# Shaping a nanobody against a B box-type protein

The starting design is a 120-residue nanobody (VHH) with no well-defined position on its target, a B box-type domain-containing protein from Sulfolobaceae. All structures and binding outcomes here are computed, not measured.

Target sequence, possibly a single domain of the protein: MKRRINGLKNLCEICESKEAKFTCKICKRHVCEGDYNKEKQICKVCEMTLCQICKKNLSLGYCEKCGRLICDECTGYFDGAKRICKECLRIISSTSEA

Starting nanobody: EVQLVESGGGVVQPGGSLRLSCAASGFTFSKYIMYWYRQAAGIERELIASITPGGHTNYVDSVKGRFTISRDNSENTMYLQMNSLRAEDTGLYYCAAFRFRGRGPETSYWGQGTLVTVSS

Backbone model:
């Protein structure tokens, strides 16, 4: 809870057993070397939820057609309840007459 | 009180099969996207398969055609059927449940993992 006051600062916020040495640029978690991707400068929790199309942004949902995790930039359709990625939307649009 | 408990891991020879289970409790399983992740030693966790509440599946290329994700919403359980196993499939296999609210995943639940070892 308020462990930052004393004693518990610098513990990895993912594994809670090793010293935190890095800060994730997306979620700002303080994490150990084992839970951090140095090339992308993000923690492994954020990396696991990255958009499966661009691999750059956190996903905001899944594509209703293909099931991939997608961010806003890779979303072609969103009505507040359902998302369709740009790739699947192009396929649907090209076959919508069939 | 949310729990995801993986089971079915073990030691198997190359070419063999295993079926993993993920038993869920403490949340409305049928409303969540379910995921299988794996982590080999020294490597980051990777998403390998996903299944939407309606049963739409997706796979990474390395497992496509060999692994089948499925779910039974009446039993609050997700499965991963793994066929034609290879040495590179060795690792700790995790299930995960994600709820997306507004700007991304707000609550994620993870299991503790079940170990799969493919060795000759």
């Amino acid at each position: 809870m308020k462990r930052r006051i004393n004693g518990l600062k610098n513990l990895c916020e993912i594994c809670e057993s090793k010293e935190a040495k890095f800060t994730c640029k997306i979620c700002k978690r303080h994490v150990c070397e084992g839970d951090y991707n140095k090339e992308k400068q993000i923690c492994k929790v954020c990396e696991m939820t990255l958009c499966q199309i661009c691999k750059k942004n956190l996903s905001l949902g899944y594509c209703e057609k293909c099931g991939r995790l997608i961010c806003d930039e890779c979303t072609g359709y969103f009505d507040g309840a359902k998302r369709i990625c740009k790739e699947c939307l192009r396929i649907i649009s090209s076959t919508s007459e069939a | 009180e949310v729990q995801l408990v993986e089971s079915g891991g073990g030691v198997v020879q190359p070419g063999g099969s295993l079926r993993l289970s993920c038993a869920a409790s403490g949340f409305t399983f049928s409303k969540y996207i379910m995921y299988w992740y794996r982590q080999a030693a020294g490597i980051e966790r990777e998403l390998i398969a996903s299944i939407t509440p309606g049963g739409h599946t997706n796979y990474v290329d390395s497992v496509k055609g060999r692994f089948t994700i499925s779910r039974d919403n009446s039993e609050n359980t997700m499965y991963l059927q793994m066929n034609s196993l290879r040495a590179e499939d060795t690792g700790l296999y995790y299930c995960a449940a994600f709820r997306f609210r507004g700007r991304g995943p707000e609550t994620s639940y993870w299991g503790q993992g079940t170990l799969v070892t493919v060795s000759s």

Numbering is sequential along each chain and follows no antibody scheme. Substitutions are always in the binder, whose binding loops are CDR1, CDR2 and CDR3. Each variant is made from, and compared with, the template: the best design so far.

## CDR3 and its neighbouring loops

Problem 1. What does p.Ile33Phe/p.Arg103Lys/p.Pro105Gln, in CDR1 and CDR3, do to the starting design?

Solution. The variant is predicted to bind more weakly. It adds an aromatic ring, exchanges one positive side chain for another and removes a rigid proline. Neither design can be placed reliably on the target, so contacts cannot explain the loss.

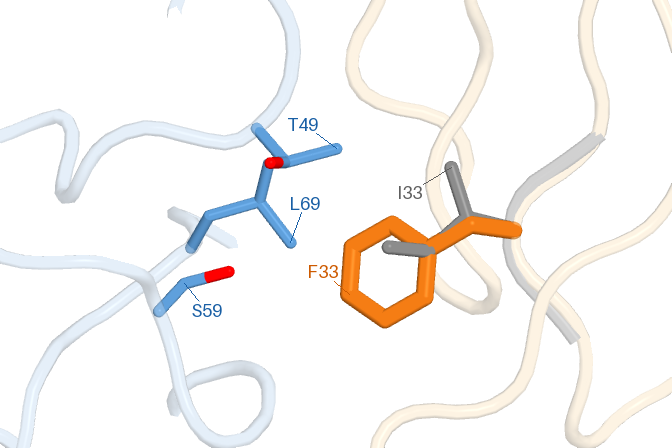
Superposed designs show p.Ile33Phe near target Thr49, Ser59 and Leu69, with the old side chain gray, the new one orange and the target residues blue. In every panel, a dashed line is a polar contact in that particular model; the text goes by what most predictions agree on, which may be fewer bonds.

Problem 2. How does p.Phe100Asn/p.Gly104Ala, entirely within CDR3, fare?

Solution. The predicted effect is negative. A hydrophobic ring becomes a small polar amide and a flexible glycine gains a methyl group, but there is still no dependable pose to interpret.

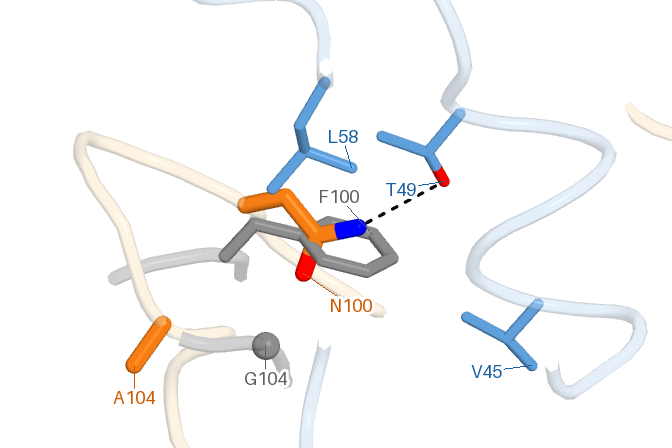
An overlay shows p.Phe100Asn/p.Gly104Ala with target Val45, Thr49 and Leu58.

Problem 3. What follows from p.Ser50Arg/p.Gly104Ala, in CDR2 and CDR3?

Solution. Predicted binding is about the same. The long, positive arginine and the extra methyl group leave the binder's placement uncertain, and the starting design remains the template.

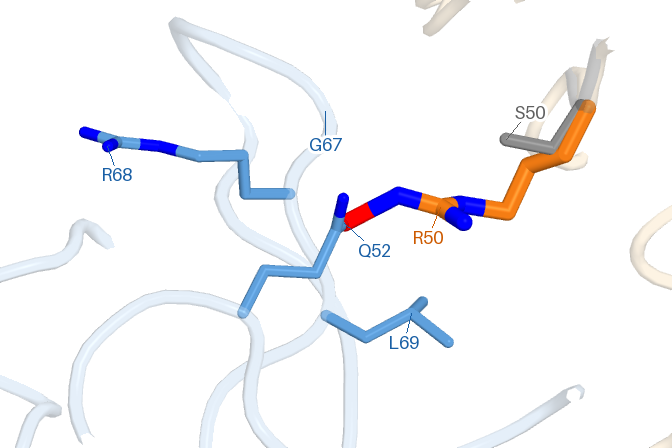
An overlay shows p.Ser50Arg with target Gln52, Gly67, Arg68 and Leu69.

Problem 4. What happens with p.Phe98Leu/p.Phe100Leu in CDR3?

Solution. This variant is predicted to bind more tightly and becomes the template. A defined pose now appears: binder Leu98 rests against Met48 and Thr49 of a target helix, while binder Leu100 lies along target Ser59, Leu60 and Gly61. Leucine is hydrophobic like phenylalanine, but smaller and branched, so it may fit where a flat ring cannot. The gain belongs to the pair, since both change together.

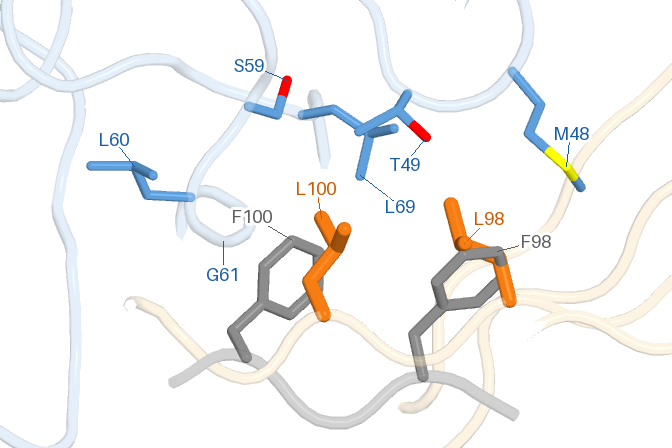
The substitutions p.Phe98Leu/p.Phe100Leu are shown with target Met48, Thr49, Ser59, Leu60, Gly61 and Leu69.

## Where the three loops meet

Problem 5. How does p.Tyr35Leu/p.Pro53Val, in CDR1 and CDR2, compare with the template?

Solution. It is predicted to bind more weakly and is set aside. In the template, binder Tyr35 presses on target Met48 and hydrogen-bonds to its backbone, while binder Pro53 meets target Tyr62. The variant loses its defined pose. Leucine cannot make that side-chain hydrogen bond, and valine lacks proline's backbone constraint, so either change could contribute.

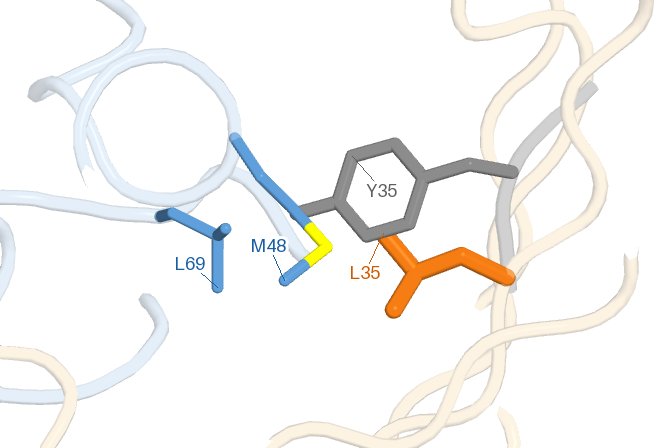
The substitution p.Tyr35Leu is shown with target Met48 and Leu69.

Problem 6. What is the effect of p.Asn58Lys/p.Leu98Phe/p.Arg99Lys, in CDR2 and CDR3?

Solution. The predicted effect is strongly negative, and the placement becomes uncertain. In the template, binder Asn58 only grazes target Gln52, and binder Arg99 has no consistent partner. Suspicion therefore falls on restoring the ring where Leu98 fits against target Met48 and Thr49, although that substitution is not tested alone.

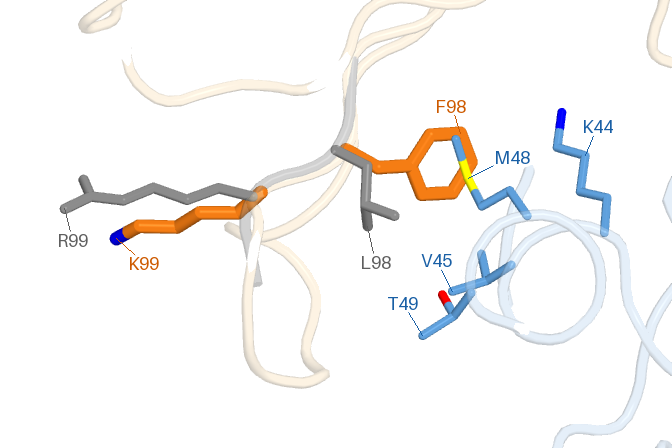
An overlay shows p.Leu98Phe/p.Arg99Lys with target Lys44, Val45, Met48 and Thr49.

Problem 7. What does p.Ile33Thr/p.Tyr35Asn/p.Asn58Gly do across CDR1 and CDR2?

Solution. The variant is predicted to bind far more weakly, with no reliable pose. The template sets Ile33 against target Leu69 and Tyr35 against target Met48. Smaller polar side chains probably cover these hydrophobic residues poorly. Glycine also removes the side chain that brushes target Gln52 and may loosen CDR2.

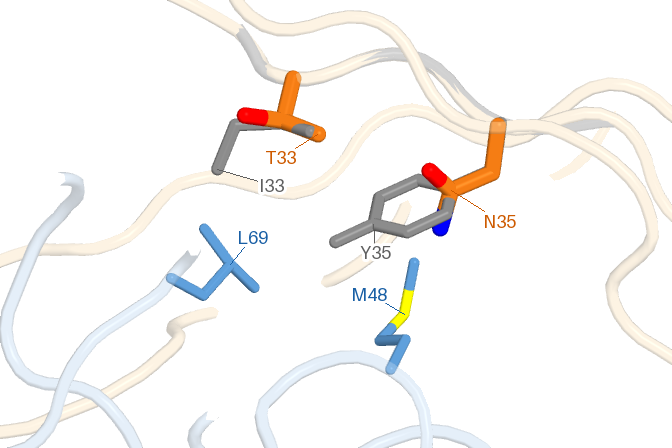
An overlay shows p.Ile33Thr/p.Tyr35Asn with target Met48 and Leu69.

## The CDR2 side

Problem 8. How does p.Thr52Asp/p.His56Gln/p.Gly102Trp, in CDR2 and CDR3, turn out?

Solution. A large negative effect is predicted, and the pose is no longer clear. In the template, Thr52 touches target Tyr62 and Gly67. Binder His56 lies on target Cys66 and Gly67 and hydrogen-bonds to the backbone of target Lys65, while binder Gly102 bonds backbone to backbone with target Leu60. Burying an aspartate's charge, losing the histidine ring or crowding the loop with tryptophan could each be costly.

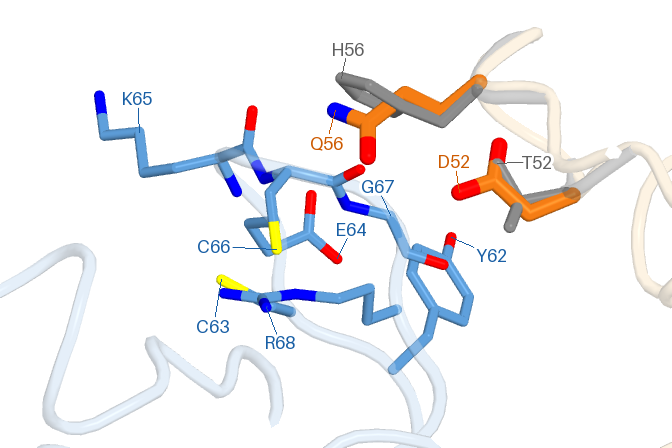
An overlay shows p.Thr52Asp/p.His56Gln with the target stretch from Tyr62 to Arg68.

Problem 9. What comes of p.Gly54Ser/p.Asn58Arg/p.Ser108Ala, in CDR2 and CDR3?

Solution. The predicted effect is positive, and all three substitutions enter the template. Binder Arg58 reaches target Arg68 and lies against it. Their like charges are close, but arginines can stack their flat ends, which may offset the repulsion. Binder Ser54 only skims target Tyr62 and Glu64, as Ala108 does target Val45. Elsewhere, framework Trp110 of the binder gains contact with target Ile14 and Val45, while binder Leu100 leaves target Ser59. No single change can take the credit.

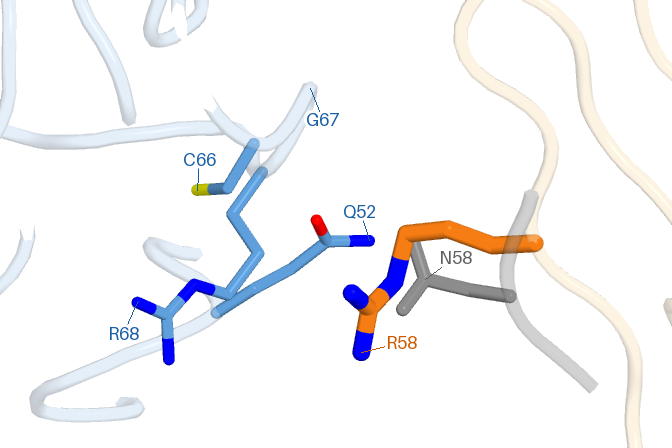
The substitution p.Asn58Arg is shown with target Gln52, Cys66, Gly67 and Arg68.

Problem 10. What does p.Pro53Asp/p.Ser54Tyr do within CDR2?

Solution. This variant is predicted to bind more weakly and is dropped. Binder Asp53 replaces proline's packing against target Tyr62 with a hydrogen bond, and binder Tyr54 leans on the same residue. These contacts do not explain the decline. Losing proline's rigidity, or adding negative charge near target Glu64, may outweigh them.

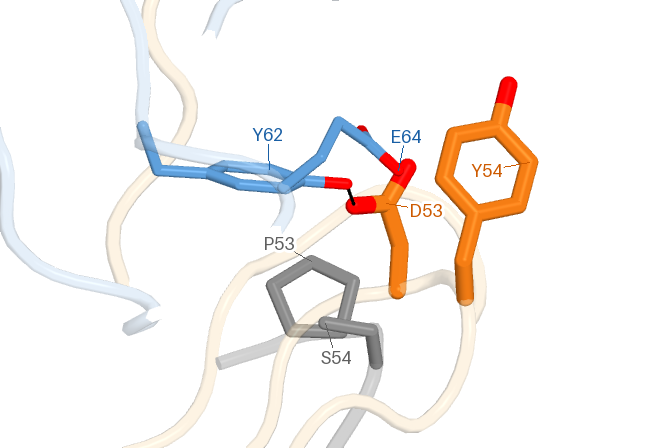
The substitutions p.Pro53Asp/p.Ser54Tyr are shown with target Tyr62 and Glu64.

Problem 11. How does the template respond to p.His56Val/p.Glu106Gly, in CDR2 and CDR3?

Solution. Tighter binding is predicted, so both substitutions are kept. Binder Val56 still covers target Cys66 and Gly67, but gives up histidine's contacts with target Glu64 and Lys65. Binder position 106 loses a backbone hydrogen bond to target Arg29 and now just brushes target Val45. In exchange, binder Ser54 hydrogen-bonds to target Glu64, and binder Pro105 settles on target Cys46. The smaller residues may let their neighbours sit better.

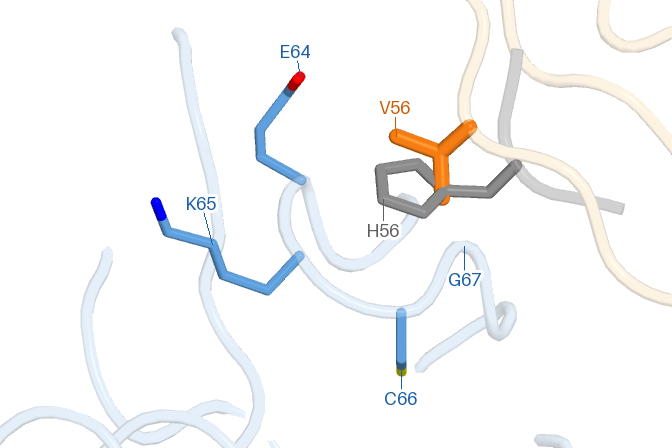
The substitution p.His56Val is shown with target Glu64, Lys65, Cys66 and Gly67.

## CDR1 and the length of CDR3

Problem 12. What happens with p.Tyr35Ala/p.Ala96Phe, in CDR1 and at the base of CDR3?

Solution. The variant is predicted to bind far more weakly. Binder Phe96 packs against target Met48, which alanine hardly reaches, but Ala35 has no lasting contact and binder Leu98 also loses that methionine. New contacts from binder Tyr37 to target Met48 and binder Leu100 to target Ser59 do not compensate. The arrangement around the methionine seems to matter more than simply having a ring nearby.

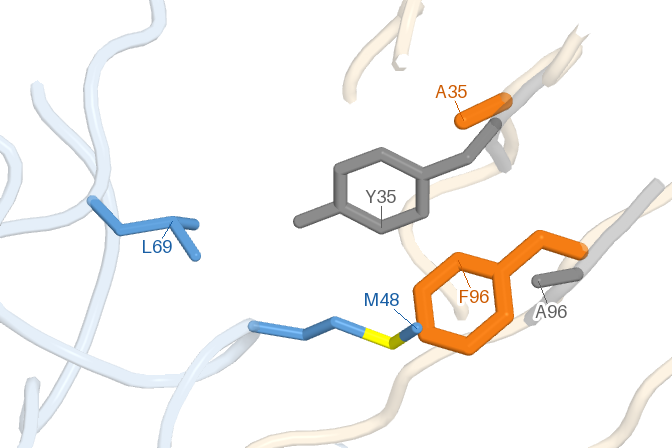
The substitutions p.Tyr35Ala/p.Ala96Phe are shown with target Met48 and Leu69.

Problem 13. What is the result of p.Leu100Trp/p.Gly106Trp/p.Ala108Val in CDR3?

Solution. Its predicted effect is negative. Binder Trp106 spreads over target Thr49 and Ser59 to Gly61, hydrogen-bonding to the serine's backbone and side chain. However, binder Trp100 keeps target Leu60 without Gly61, and position 108 shifts from target Val45 to Met48. Binder Tyr35 and Leu98 both lose that methionine, and Val56 loses target Gly67. The added bulk appears to displace more useful contacts than it creates.

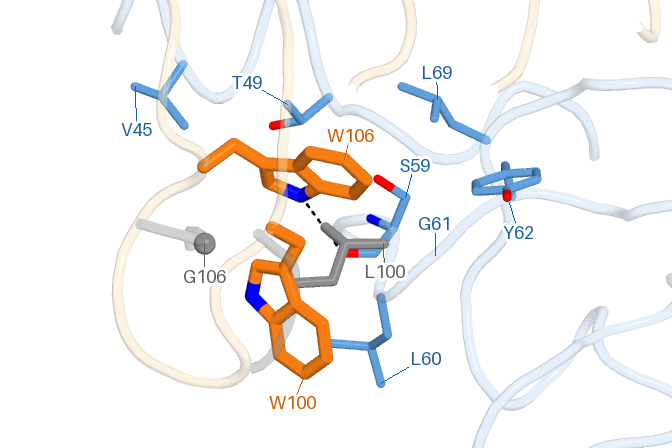
The substitutions p.Leu100Trp/p.Gly106Trp are shown with target residues including Thr49, Ser59, Leu60 and Gly61.

Problem 14. How does p.Arg58Gly/p.Pro105Leu/p.Gly106Ser, in CDR2 and CDR3, fare?

Solution. Weaker binding is predicted, and the template stands. Its Arg58 by now lies along target Cys66, Gly67 and Arg68 and hydrogen-bonds to the cysteine's backbone; glycine keeps none of this. Its Pro105 sits on target Cys27 and Cys46, whereas leucine only grazes target Arg29. Binder Ser106 makes merely glancing contacts. Although binder Leu98 and Leu100 both gain target Thr49, the losses on two loops probably count for more.

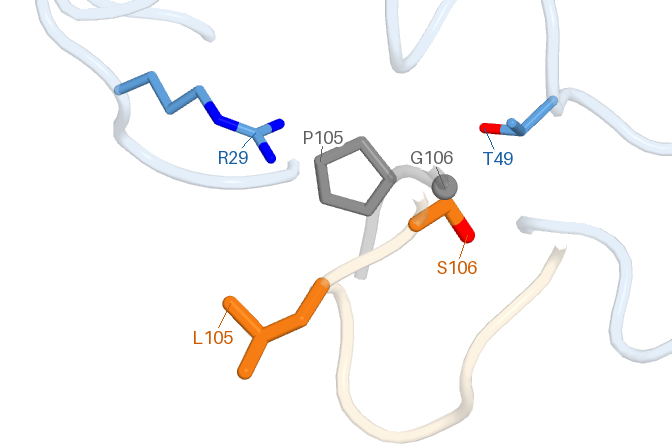
An overlay shows p.Pro105Leu/p.Gly106Ser with target Arg29 and Thr49.

Problem 15. What follows from p.Lys31Asp/p.Ile33Leu/p.Thr107Asp, in CDR1 and CDR3?

Solution. The variant is predicted to bind more tightly and takes over as template. Binder Leu33 spans target Tyr62 and Leu69, where the preceding template's isoleucine meets only the tyrosine, although binder Leu100 loses target Leu60. Positions 31 and 107 have no stable target contact before or after. Leucine's different branching may help, as may extra negative charge facing a target rich in lysine and arginine; the two cannot be separated here.

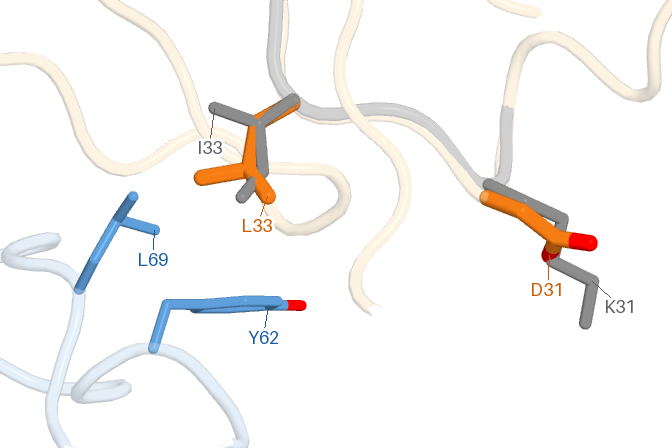
The substitutions p.Lys31Asp/p.Ile33Leu are shown with target Tyr62 and Leu69.

Problem 16. What does p.Ser54Leu/p.Leu100Phe/p.Gly106Pro do in CDR2 and CDR3?

Solution. Predicted binding is essentially unchanged, and the template is retained. Binder Phe100 adds target Leu60 and Leu69 to its contacts, and Pro106 rests on target Val45. Binder Leu98 gains target Thr49 and Leu69, and Trp110 gains target Ile14. Against this, the hydrogen bonds from Ser54 to target Glu64 and from the Gly106 backbone to target Thr49 disappear. Binder Leu33 also loses target Leu69, while Thr52 and Val56 lose target Gly67. Gains and losses appear to cancel.

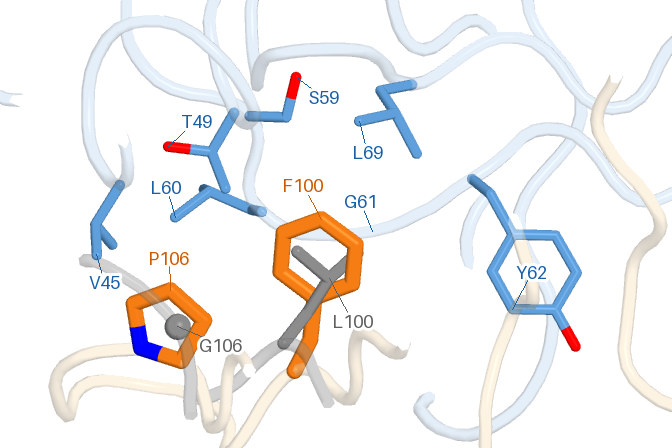
The substitutions p.Leu100Phe/p.Gly106Pro are shown with target Val45, Thr49, Ser59 to Tyr62, and Leu69.

## The whole interface

The best design is variant 15, which also carries the substitutions of variants 4, 9 and 11. It is predicted to bind far more tightly than the start, with a confidently modelled interface.

Final nanobody: EVQLVESGGGVVQPGGSLRLSCAASGFTFSDYLMYWYRQAAGIERELIASITPSGVTRYVDSVKGRFTISRDNSENTMYLQMNSLRAEDTGLYYCAALRLRGRGPGDAYWGQGTLVTVSS

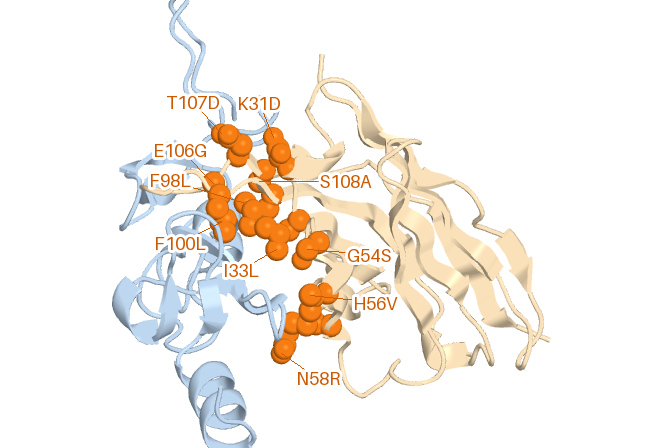
The final complex has the target in pale blue, the binder in pale orange and the side chains that differ from the start as orange spheres.

The predictions favor hydrophobic cover for the target helix around Met48, supplied by binder Tyr35, Leu98 and Trp110, with a small Ala108 against target Val45. On the target strands, they favor binder Leu33 bridging Tyr62 and Leu69, with compact Thr52 and Pro53 also meeting the tyrosine. Binder position 100 suits leucine along target Ser59 and Gly61, though phenylalanine is tolerated in one combination.

Around this centre, the favored binder sets a short hydrophobic Val56 and a long Arg58 against target Cys66 and Gly67. Its Pro105 lies on target Cys27 and Cys46, followed by a small Gly106. The hydrogen bonds from binder Ser54 and Gly106 appear exchangeable for extra packing.

The predictions disfavor replacing binder Tyr35 with smaller residues, restoring phenylalanine at 98, putting aspartate at 52 or 53, stripping position 58 to glycine and loading CDR3 with tryptophan. Each warning is an inference from combined substitutions. Together they suggest that a new contact is worth little if it disturbs the fit around target Met48.